Antibody substitutions against a Chryseobacterium FMN reductase

A helix-borne arginine marked this site on the NADPH-dependent FMN reductase from Chryseobacterium, pairing with a glutamate of the starting antibody Fv. Around it lay helical, strand and loop residues, many of them polar. All structures and binding outcomes here were computed, and none was measured.

Target sequence: MYDDLSALPHFDTSLTDRDTPDEVLNIREKIEHSAGVLFSTPEYIFSIPSRLKNLLEWCVSTTVFSGKQVAVITASADGEKGHEELVMILKTLGATIEHQHQLLIKGIKGRFKDGLLENNTFARVSTLITDFESVVSHN

Starting Fv: VH: QVQLQQPGAELVKPGASVKLSCKASGYTSPAYLDHWVKQRPGHGLEWIGEIFLEYGKANYNEKIQKKATLTADKSSSTAFMQLSSLTSEDSAVYYCARFVTPLGEYVWGAGTTVTVSS VL: DILLTQSPAILSVSPGERVSFSCRASQSVLYNLHWYQQRTNGSPRLLIKYGDLLVSGIPSRFSGSGSGTDFTLSINSVESEDIANYYCQQDQDAPLTFGSGTKLEIK

Backbone model:
């Protein structure tokens, strides 16, 4: 799991192909050698978070997502626009995203009862993860 | 291909309980969600609930009087629905359906016809 | 709960005509809408998944379109074997819900 995007420097087109920061090279390598990538993200201002967008910009000049199995979970108050944007960007980068590997959870704060995720949302997330693991394990 | 096997019919008396089975056969990946759907004669389809077989977690339609208890036997790839305190309004066909991977499709059983009669 | 409203309740057409079935969701289901055929005494048969994807083995005269809240199932040349009830179903969120159905009749 890779959950600290704050360590990535801001995207710089002059550095994407030469003198690339070590933090960027490290995450590119992890994506390239993975069997698949799962994105779990909120939506901010009708779009994906800026730090996630920055990661994707660092990958535009590469083929790390080309043919890569990807899953997307968006959890937000609404999230439809950010979800659609993320899926579109990843497909443009060449990722393979099956319909059953895309999940938009609207009203995420209301999906918790006594600090636990409600059963119906848990089932949707668990089904996605289990199916995705099965798909990437057979590659 | 995955097939879901359900018994064809059950005749039960009012007030009794019945346990319906849904057994998957054929080429299967690990089962995930088995759904149960009720259809009274001349009526549409009504979702009763689902069970995630891997963990035995069930989720039910909250707008329907809870008559059903869902359980699963992961080792035999079989889901069960127990219906309790039966009345004539529970007479219906009960379908199971499974979301099958990597197919990405719902596969349906032929349904069990439950008749509640004195 | 996401309400699915199907219209009309009954479609009566002649063989060879194009027919369209409407399904409207009370809130967006994105692409998570599926279409079923159910013949008398039969179980539901999946025709279209995810709004517009034809299921393997289903005749190409069936097609689907739409996303979000407005979805359409079409048969481009109706055949007598198409007499059935047609249902839409969403799995964007629980509870799963079905439309009330549209009955197709052949004149």
């Amino acid at each position: 799991m890779y959950d600290d995007l704050s360590a990535l420097p801001h995207f710089d087109t002059s550095l994407t192909d030469r003198d690339t920061p070590d933090e960027v090279l490290n995450i590119r390598e992890k994506i390239e050698h993975s069997a698949g990538v799962l994105f779990s993200t909120p939506e901010y201002i009708f779009s994906i978070p800026s730090r996630l967008k920055n990661l994707l910009e660092w990958c535009v000049s590469t083929t790390v997502f080309s043919g890569k199995q990807v899953a997307v979970i968006t959890a937000s108050a609404d999230g439809e626009k950010g979800h659609e944007e993320l899926v579109m960007i990843l497909k443009t980068l060449g990722a393979t995203i099956e319909h059953q590997h895309q999940l938009l959870i609207k009203g995420i704060k209301g999906r918790f009862k006594d600090g636990l995720l409600e059963n119906n949302t848990f089932a949707r997330v668990s089904t996605l993860i289990t199916d995705f693991e099965s798909v990437v394990s057979h590659n | 291909q995955v097939q879901l096997q359900q018994p064809g019919a059950e005749l039960v008396k009012p007030g009794a309980s019945v346990k319906l089975s849904c057994k998957a056969s054929g080429y299967t990946s690990p089962a995930y969600l088995d759904h149960w759907v009720k259809q009274r004669p001349g009526h549409g389809l009504e979702w009763i609930g689902e069970i995630f077989l891997e963990y035995g977690k069930a989720n039910y339609n909250e707008k329907i009087q809870k008559k059903a208890t869902l359980t699963a036997d992961k080792s035999s790839s079989t889901a069960f629905m127990q219906l309790s305190s039966l009345t004539s309004e529970d007479s219906a066909v009960y379908y199971c359906a499974r979301f099958v991977t990597p197919l990405g499709e719902y596969v349906w059983g032929a349904g069990t016809t439950v008749t509640v009669s004195s | 709960d996401i309400l699915l409203t199907q219209s009309p309740a009954i479609l009566s057409v002649s063989p060879g005509e194009r027919v369209s079935f409407s399904c409207r969701a009370s809130q967006s289901v994105l692409y998570n809408l599926h279409w079923y055929q159910q013949r008398t005494n039969g179980s539901p048969r999946l025709l279209i998944k995810y709004g517009d994807l034809l299921v393997s083995g289903i005749p190409s005269r069936f097609s689907g379109s739409g996303s979000g809240t407005d979805f359409t199932l079409s048969i481009n040349s109706v055949e007598s074997e198409d007499i059935a009830n047609y249902y839409c179903q969403q799995d964007q969120d629980a509870p799963l819900t079905f439309g009330s159905g549209t009955k197709l009749e052949i004149k």

HC and LC denote the antibody's heavy and light chains, each numbered sequentially. Every step was made on, and compared with, the current lead, initially the starting design.

The first step changed HC asparagine 59 to arginine in CDR-H2, where the asparagine lay against target Asn119 and Asn120. This substitution was predicted to worsen binding greatly and was dropped. No reliable pose emerged, but a long, charged side chain may have been too much for a spot suited to a compact amide.

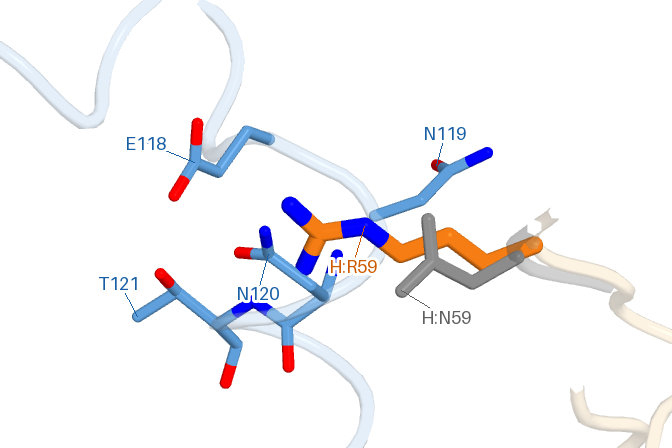
HC asparagine 59 to arginine, overlaid on the earlier pose near target Asn119 and Asn120, with the old side chain gray, the new orange and the target blue. Only one of the repeated predictions is pictured each time, with dashes for its possible hydrogen bonds; the discussion ignores those that don't recur across predictions.

Next came LC tyrosine 50 to proline in CDR-L2, replacing a ring that rested on target His99. Predicted affinity fell sharply relative to the current lead, which stayed. The variant could not be placed with confidence. Proline probably sacrificed aromatic packing and may also have strained the loop.

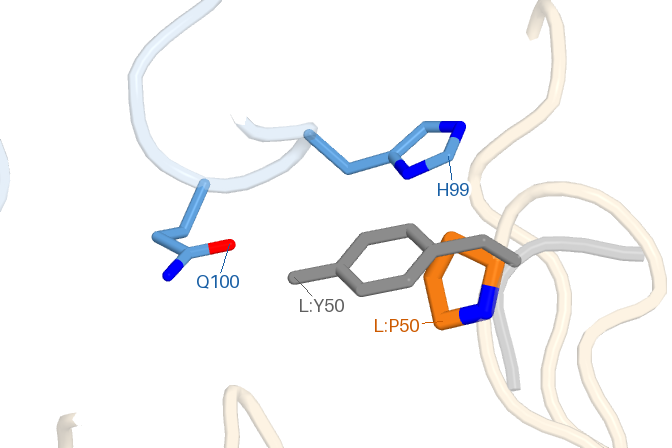
LC tyrosine 50 to proline, overlaid on the earlier pose beside target His99 and Gln100.

In CDR-H3, changing HC proline 102 to glycine removed a residue with no consistent target contact. The modelled interaction benefited, and this variant became the current lead. The glycine backbone hydrogen-bonded to target Asp131, plausibly because glycine has the amide hydrogen that proline lacks and leaves room for a close approach.

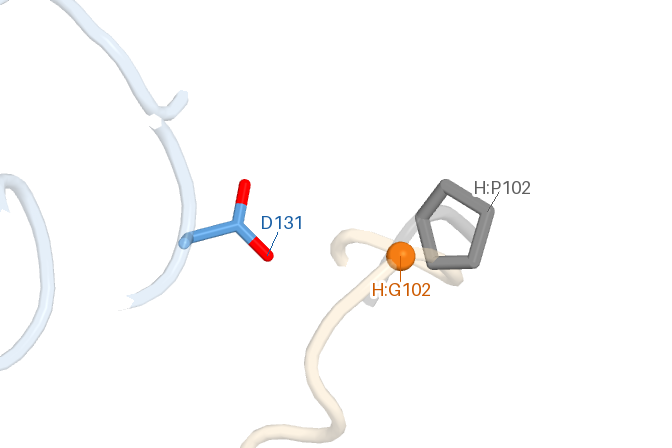
HC proline 102 to glycine, with target Asp131.

The following step took LC leucine 53 to lysine, at a CDR-L2 position touching target His99. Computed binding strength grew, and the lysine was carried forward. It touched the same histidine, so the contacts did not explain the gain, though a charged tip may suit these polar surroundings.

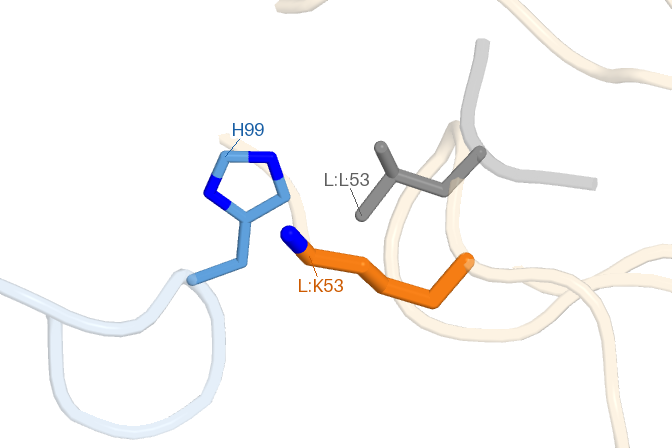
LC leucine 53 to lysine, with target His99.

Changing LC asparagine 32 to isoleucine altered a CDR-L1 residue that only grazed target Gln102. For predicted binding this was very harmful, and asparagine stayed. No dependable pose was found. A branched hydrocarbon may have fitted poorly among polar groups with which it could not hydrogen-bond.

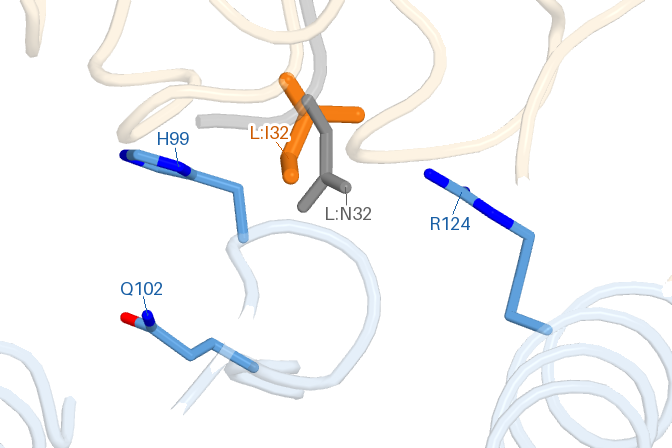
LC asparagine 32 to isoleucine, with target His99, Gln102 and Arg124.

The change of HC phenylalanine 99 to tyrosine added a hydroxyl to a CDR-H3 ring that, in the current lead, sat against target Thr127. It left modelled binding about the same and was not adopted. Tyrosine kept that contact, and its hydroxyl apparently found no partner.

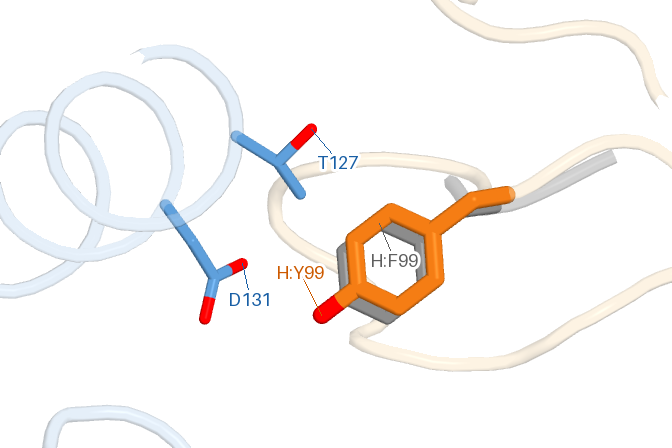
HC phenylalanine 99 to tyrosine, with target Thr127 and Asp131.

Taking LC leucine 30 to glycine removed a CDR-L1 side chain nestled against target His83, Gln102, Leu103 and Leu104. Predicted affinity was roughly maintained, and the current lead stood. Glycine made no lasting contact, suggesting that the leucine's packing contributed less than its extent implied.

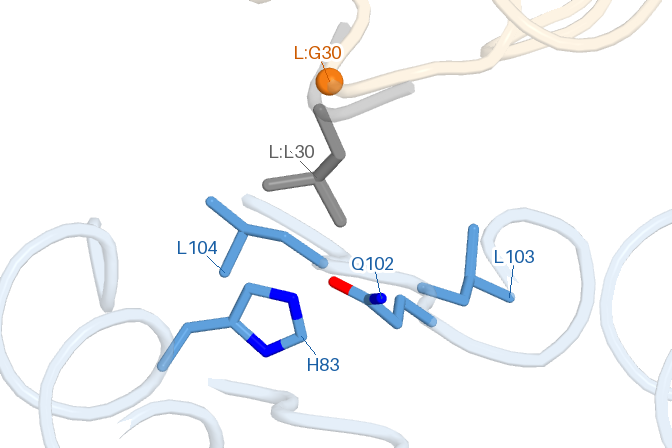
LC leucine 30 to glycine, with target His83, Gln102, Leu103 and Leu104.

Another step changed HC glycine 102 to tyrosine, at the residue whose backbone bonded to target Asp131. The computed interaction suffered badly, so glycine remained. Tyrosine merely brushed target Gln100 and Asp131. LC Asp91 gained a backbone hydrogen bond to target Arg124, but HC Glu50 lost its salt bridge to that arginine, and LC Leu30 left target His83 and Gln102. The bulky ring probably shifted the whole pose.

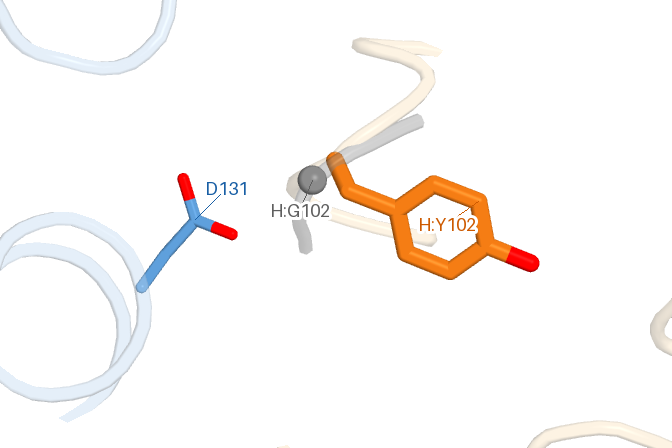
HC glycine 102 to tyrosine, with target Asp131 and the earlier binder overlaid on the new pose.

In CDR-H1, changing HC leucine 33 to phenylalanine enlarged a residue touching target Ala123. Predicted binding strength persisted at about the same level, and leucine stayed. The ring also reached target Ser126 and Thr127, and hydrogen bonds appeared elsewhere, but HC Phe52 and Tyr55 lost their packing on target Ser126 and Phe122, respectively. Gains and losses seemingly cancelled.

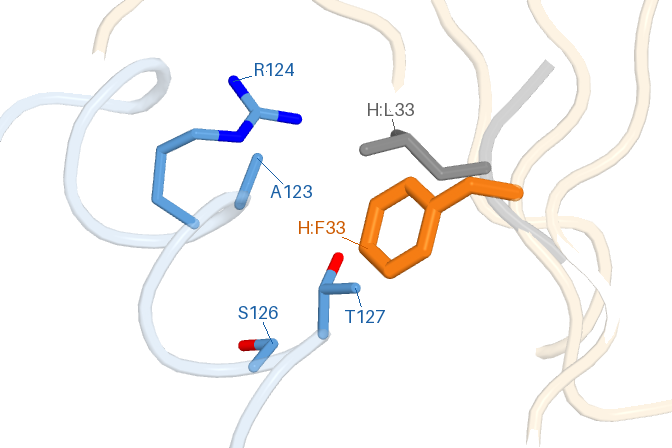
HC leucine 33 to phenylalanine, with target Ala123, Arg124, Ser126 and Thr127.

The change of LC tyrosine 50 to isoleucine replaced a ring that now contacted target His99 and Gln100. It was highly detrimental to modelled binding and was discarded. Isoleucine touched His99 and bonded to it through the backbone, but missed Gln100. LC Tyr31 also lost its packing on target Gln102, and LC Lys53 left His99. Hydrophobic bulk apparently could not replace a flat ring.

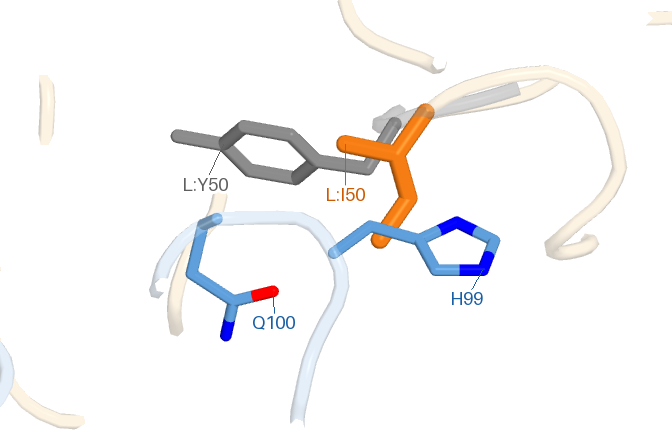
LC tyrosine 50 to isoleucine, with target His99 and Gln100.

Changing HC glutamate 50 to tyrosine replaced the CDR-H2 salt-bridge partner of target Arg124. This was predicted to weaken binding, and glutamate was retained. Tyrosine hydrogen-bonded to target Asn120 and the Asn119 backbone and lay against Asn120 and Ala123, while HC Asn59 lost its contact with Asn120. These and other new hydrogen bonds seemingly did not repay the lost charge pair.

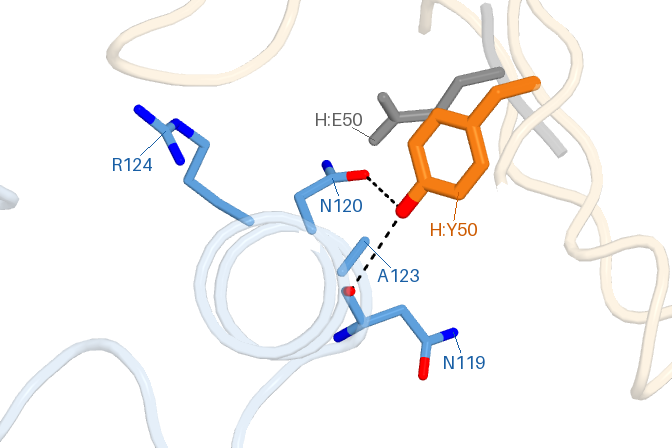
HC glutamate 50 to tyrosine, with target Asn119, Asn120, Ala123 and Arg124.

A further step took LC tyrosine 50 to lysine, again replacing the ring against target His99 and Gln100. Expected affinity dropped steeply, and the current lead was kept. No trustworthy pose resulted. Proline, isoleucine and lysine differ widely, so their common shortcoming was probably the absence of tyrosine's aromatic side chain.

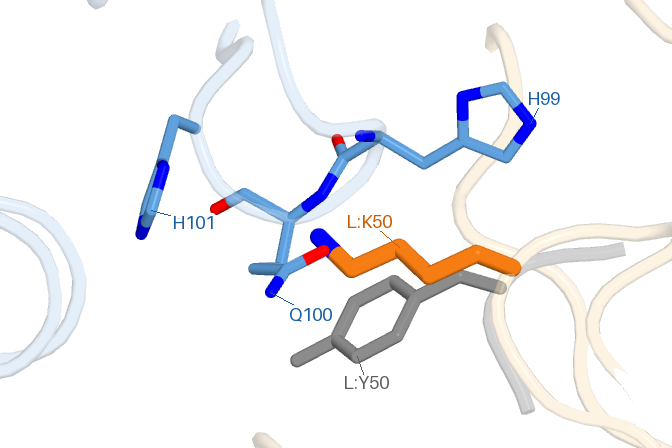
LC tyrosine 50 to lysine, overlaid on the earlier pose beside target His99, Gln100 and His101.

The substitution of HC glycine 104 to asparagine added a side chain where CDR-H3 skimmed target Asp131. The predicted interaction was essentially unaffected, and glycine stayed. Asparagine hydrogen-bonded to target Gln100 and Asp131, and the LC Tyr50 backbone to target His99, while HC Thr101 lost its packing on target Thr130. The new bonds may have done little more than replace bonds to water.

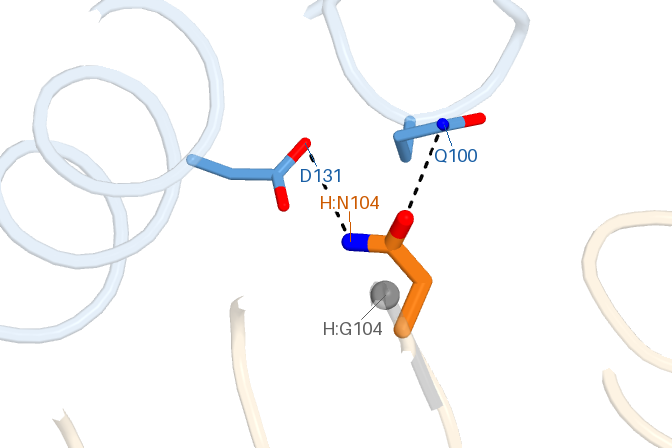
HC glycine 104 to asparagine, with target Gln100 and Asp131.

In CDR-L3, changing LC alanine 94 to glycine trimmed a residue resting on target Asn120. Modelled binding strength rose, making this the current lead. The glycine backbone hydrogen-bonded to Asn120. LC Asn32 also bonded to the target Gln102 backbone, and the LC Tyr50 backbone to target His99, although HC Leu33 left target Ala123. Losing the methyl probably let the loop settle closer.

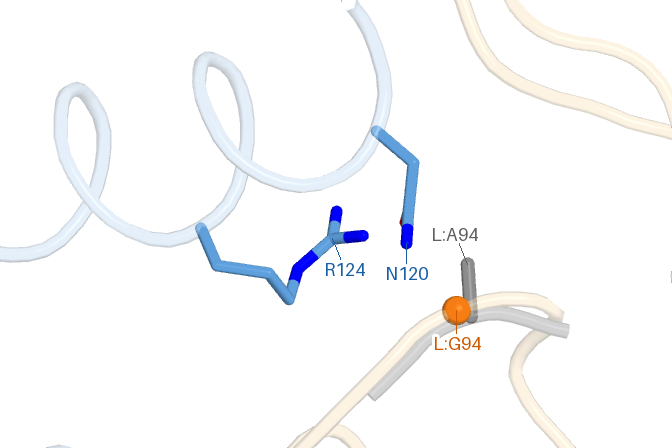
LC alanine 94 to glycine, with target Asn120 and Arg124.

Changing LC glycine 51 to alanine added a methyl at a CDR-L2 position with no regular target contact. For predicted binding it was largely inconsequential, and it was not kept. Alanine likewise made no steady contact, and the neighbouring LC Tyr50 lost its backbone bond to target His99 at little apparent cost.

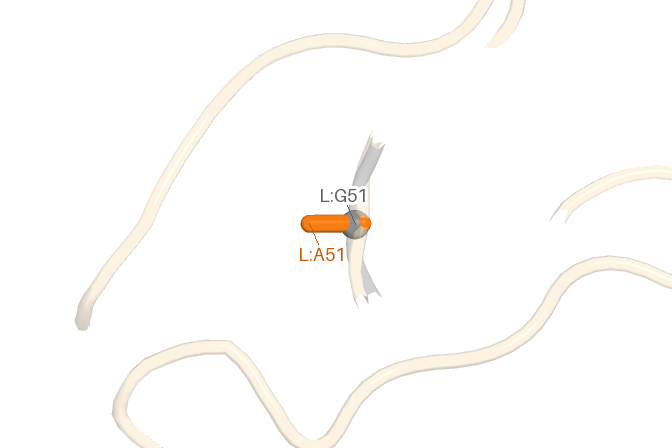
LC glycine 51 to alanine, with no target residue near enough to draw.

The best design combined HC proline 102 to glycine, LC leucine 53 to lysine and LC alanine 94 to glycine. It was predicted to bind far better than the starting Fv, with a confidently modelled interface.

Final Fv: VH: QVQLQQPGAELVKPGASVKLSCKASGYTSPAYLDHWVKQRPGHGLEWIGEIFLEYGKANYNEKIQKKATLTADKSSSTAFMQLSSLTSEDSAVYYCARFVTGLGEYVWGAGTTVTVSS VL: DILLTQSPAILSVSPGERVSFSCRASQSVLYNLHWYQQRTNGSPRLLIKYGDKLVSGIPSRFSGSGSGTDFTLSINSVESEDIANYYCQQDQDGPLTFGSGTKLEIK

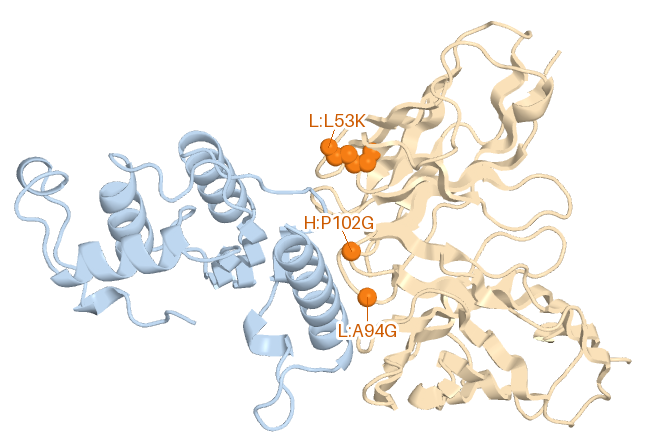
The final complex, with the target pale blue, the binder pale orange and the changed side chains as orange spheres.

Overall, the predictions favored tyrosine at LC 50 against target His99 and Gln100, lysine beside it at LC 53, and an acidic HC 50 paired with target Arg124. They favored glycine at HC 102 and LC 94, where the backbone could reach target Asp131 and Asn120, and the compact, polar asparagines at HC 59 and LC 32. LC Asp93 paired with target Arg111 and LC Gln92 bonded to the target Leu104 backbone in both the starting and final designs, but neither was varied.

The changes tried at HC 33, 99 and 104 and LC 30 and 51 made little predicted difference, even when they added contacts. The models argued against non-aromatic residues at LC 50, proline or bulk at HC 102, arginine at HC 59, isoleucine at LC 32, and trading the salt bridge to target Arg124 for neutral contacts.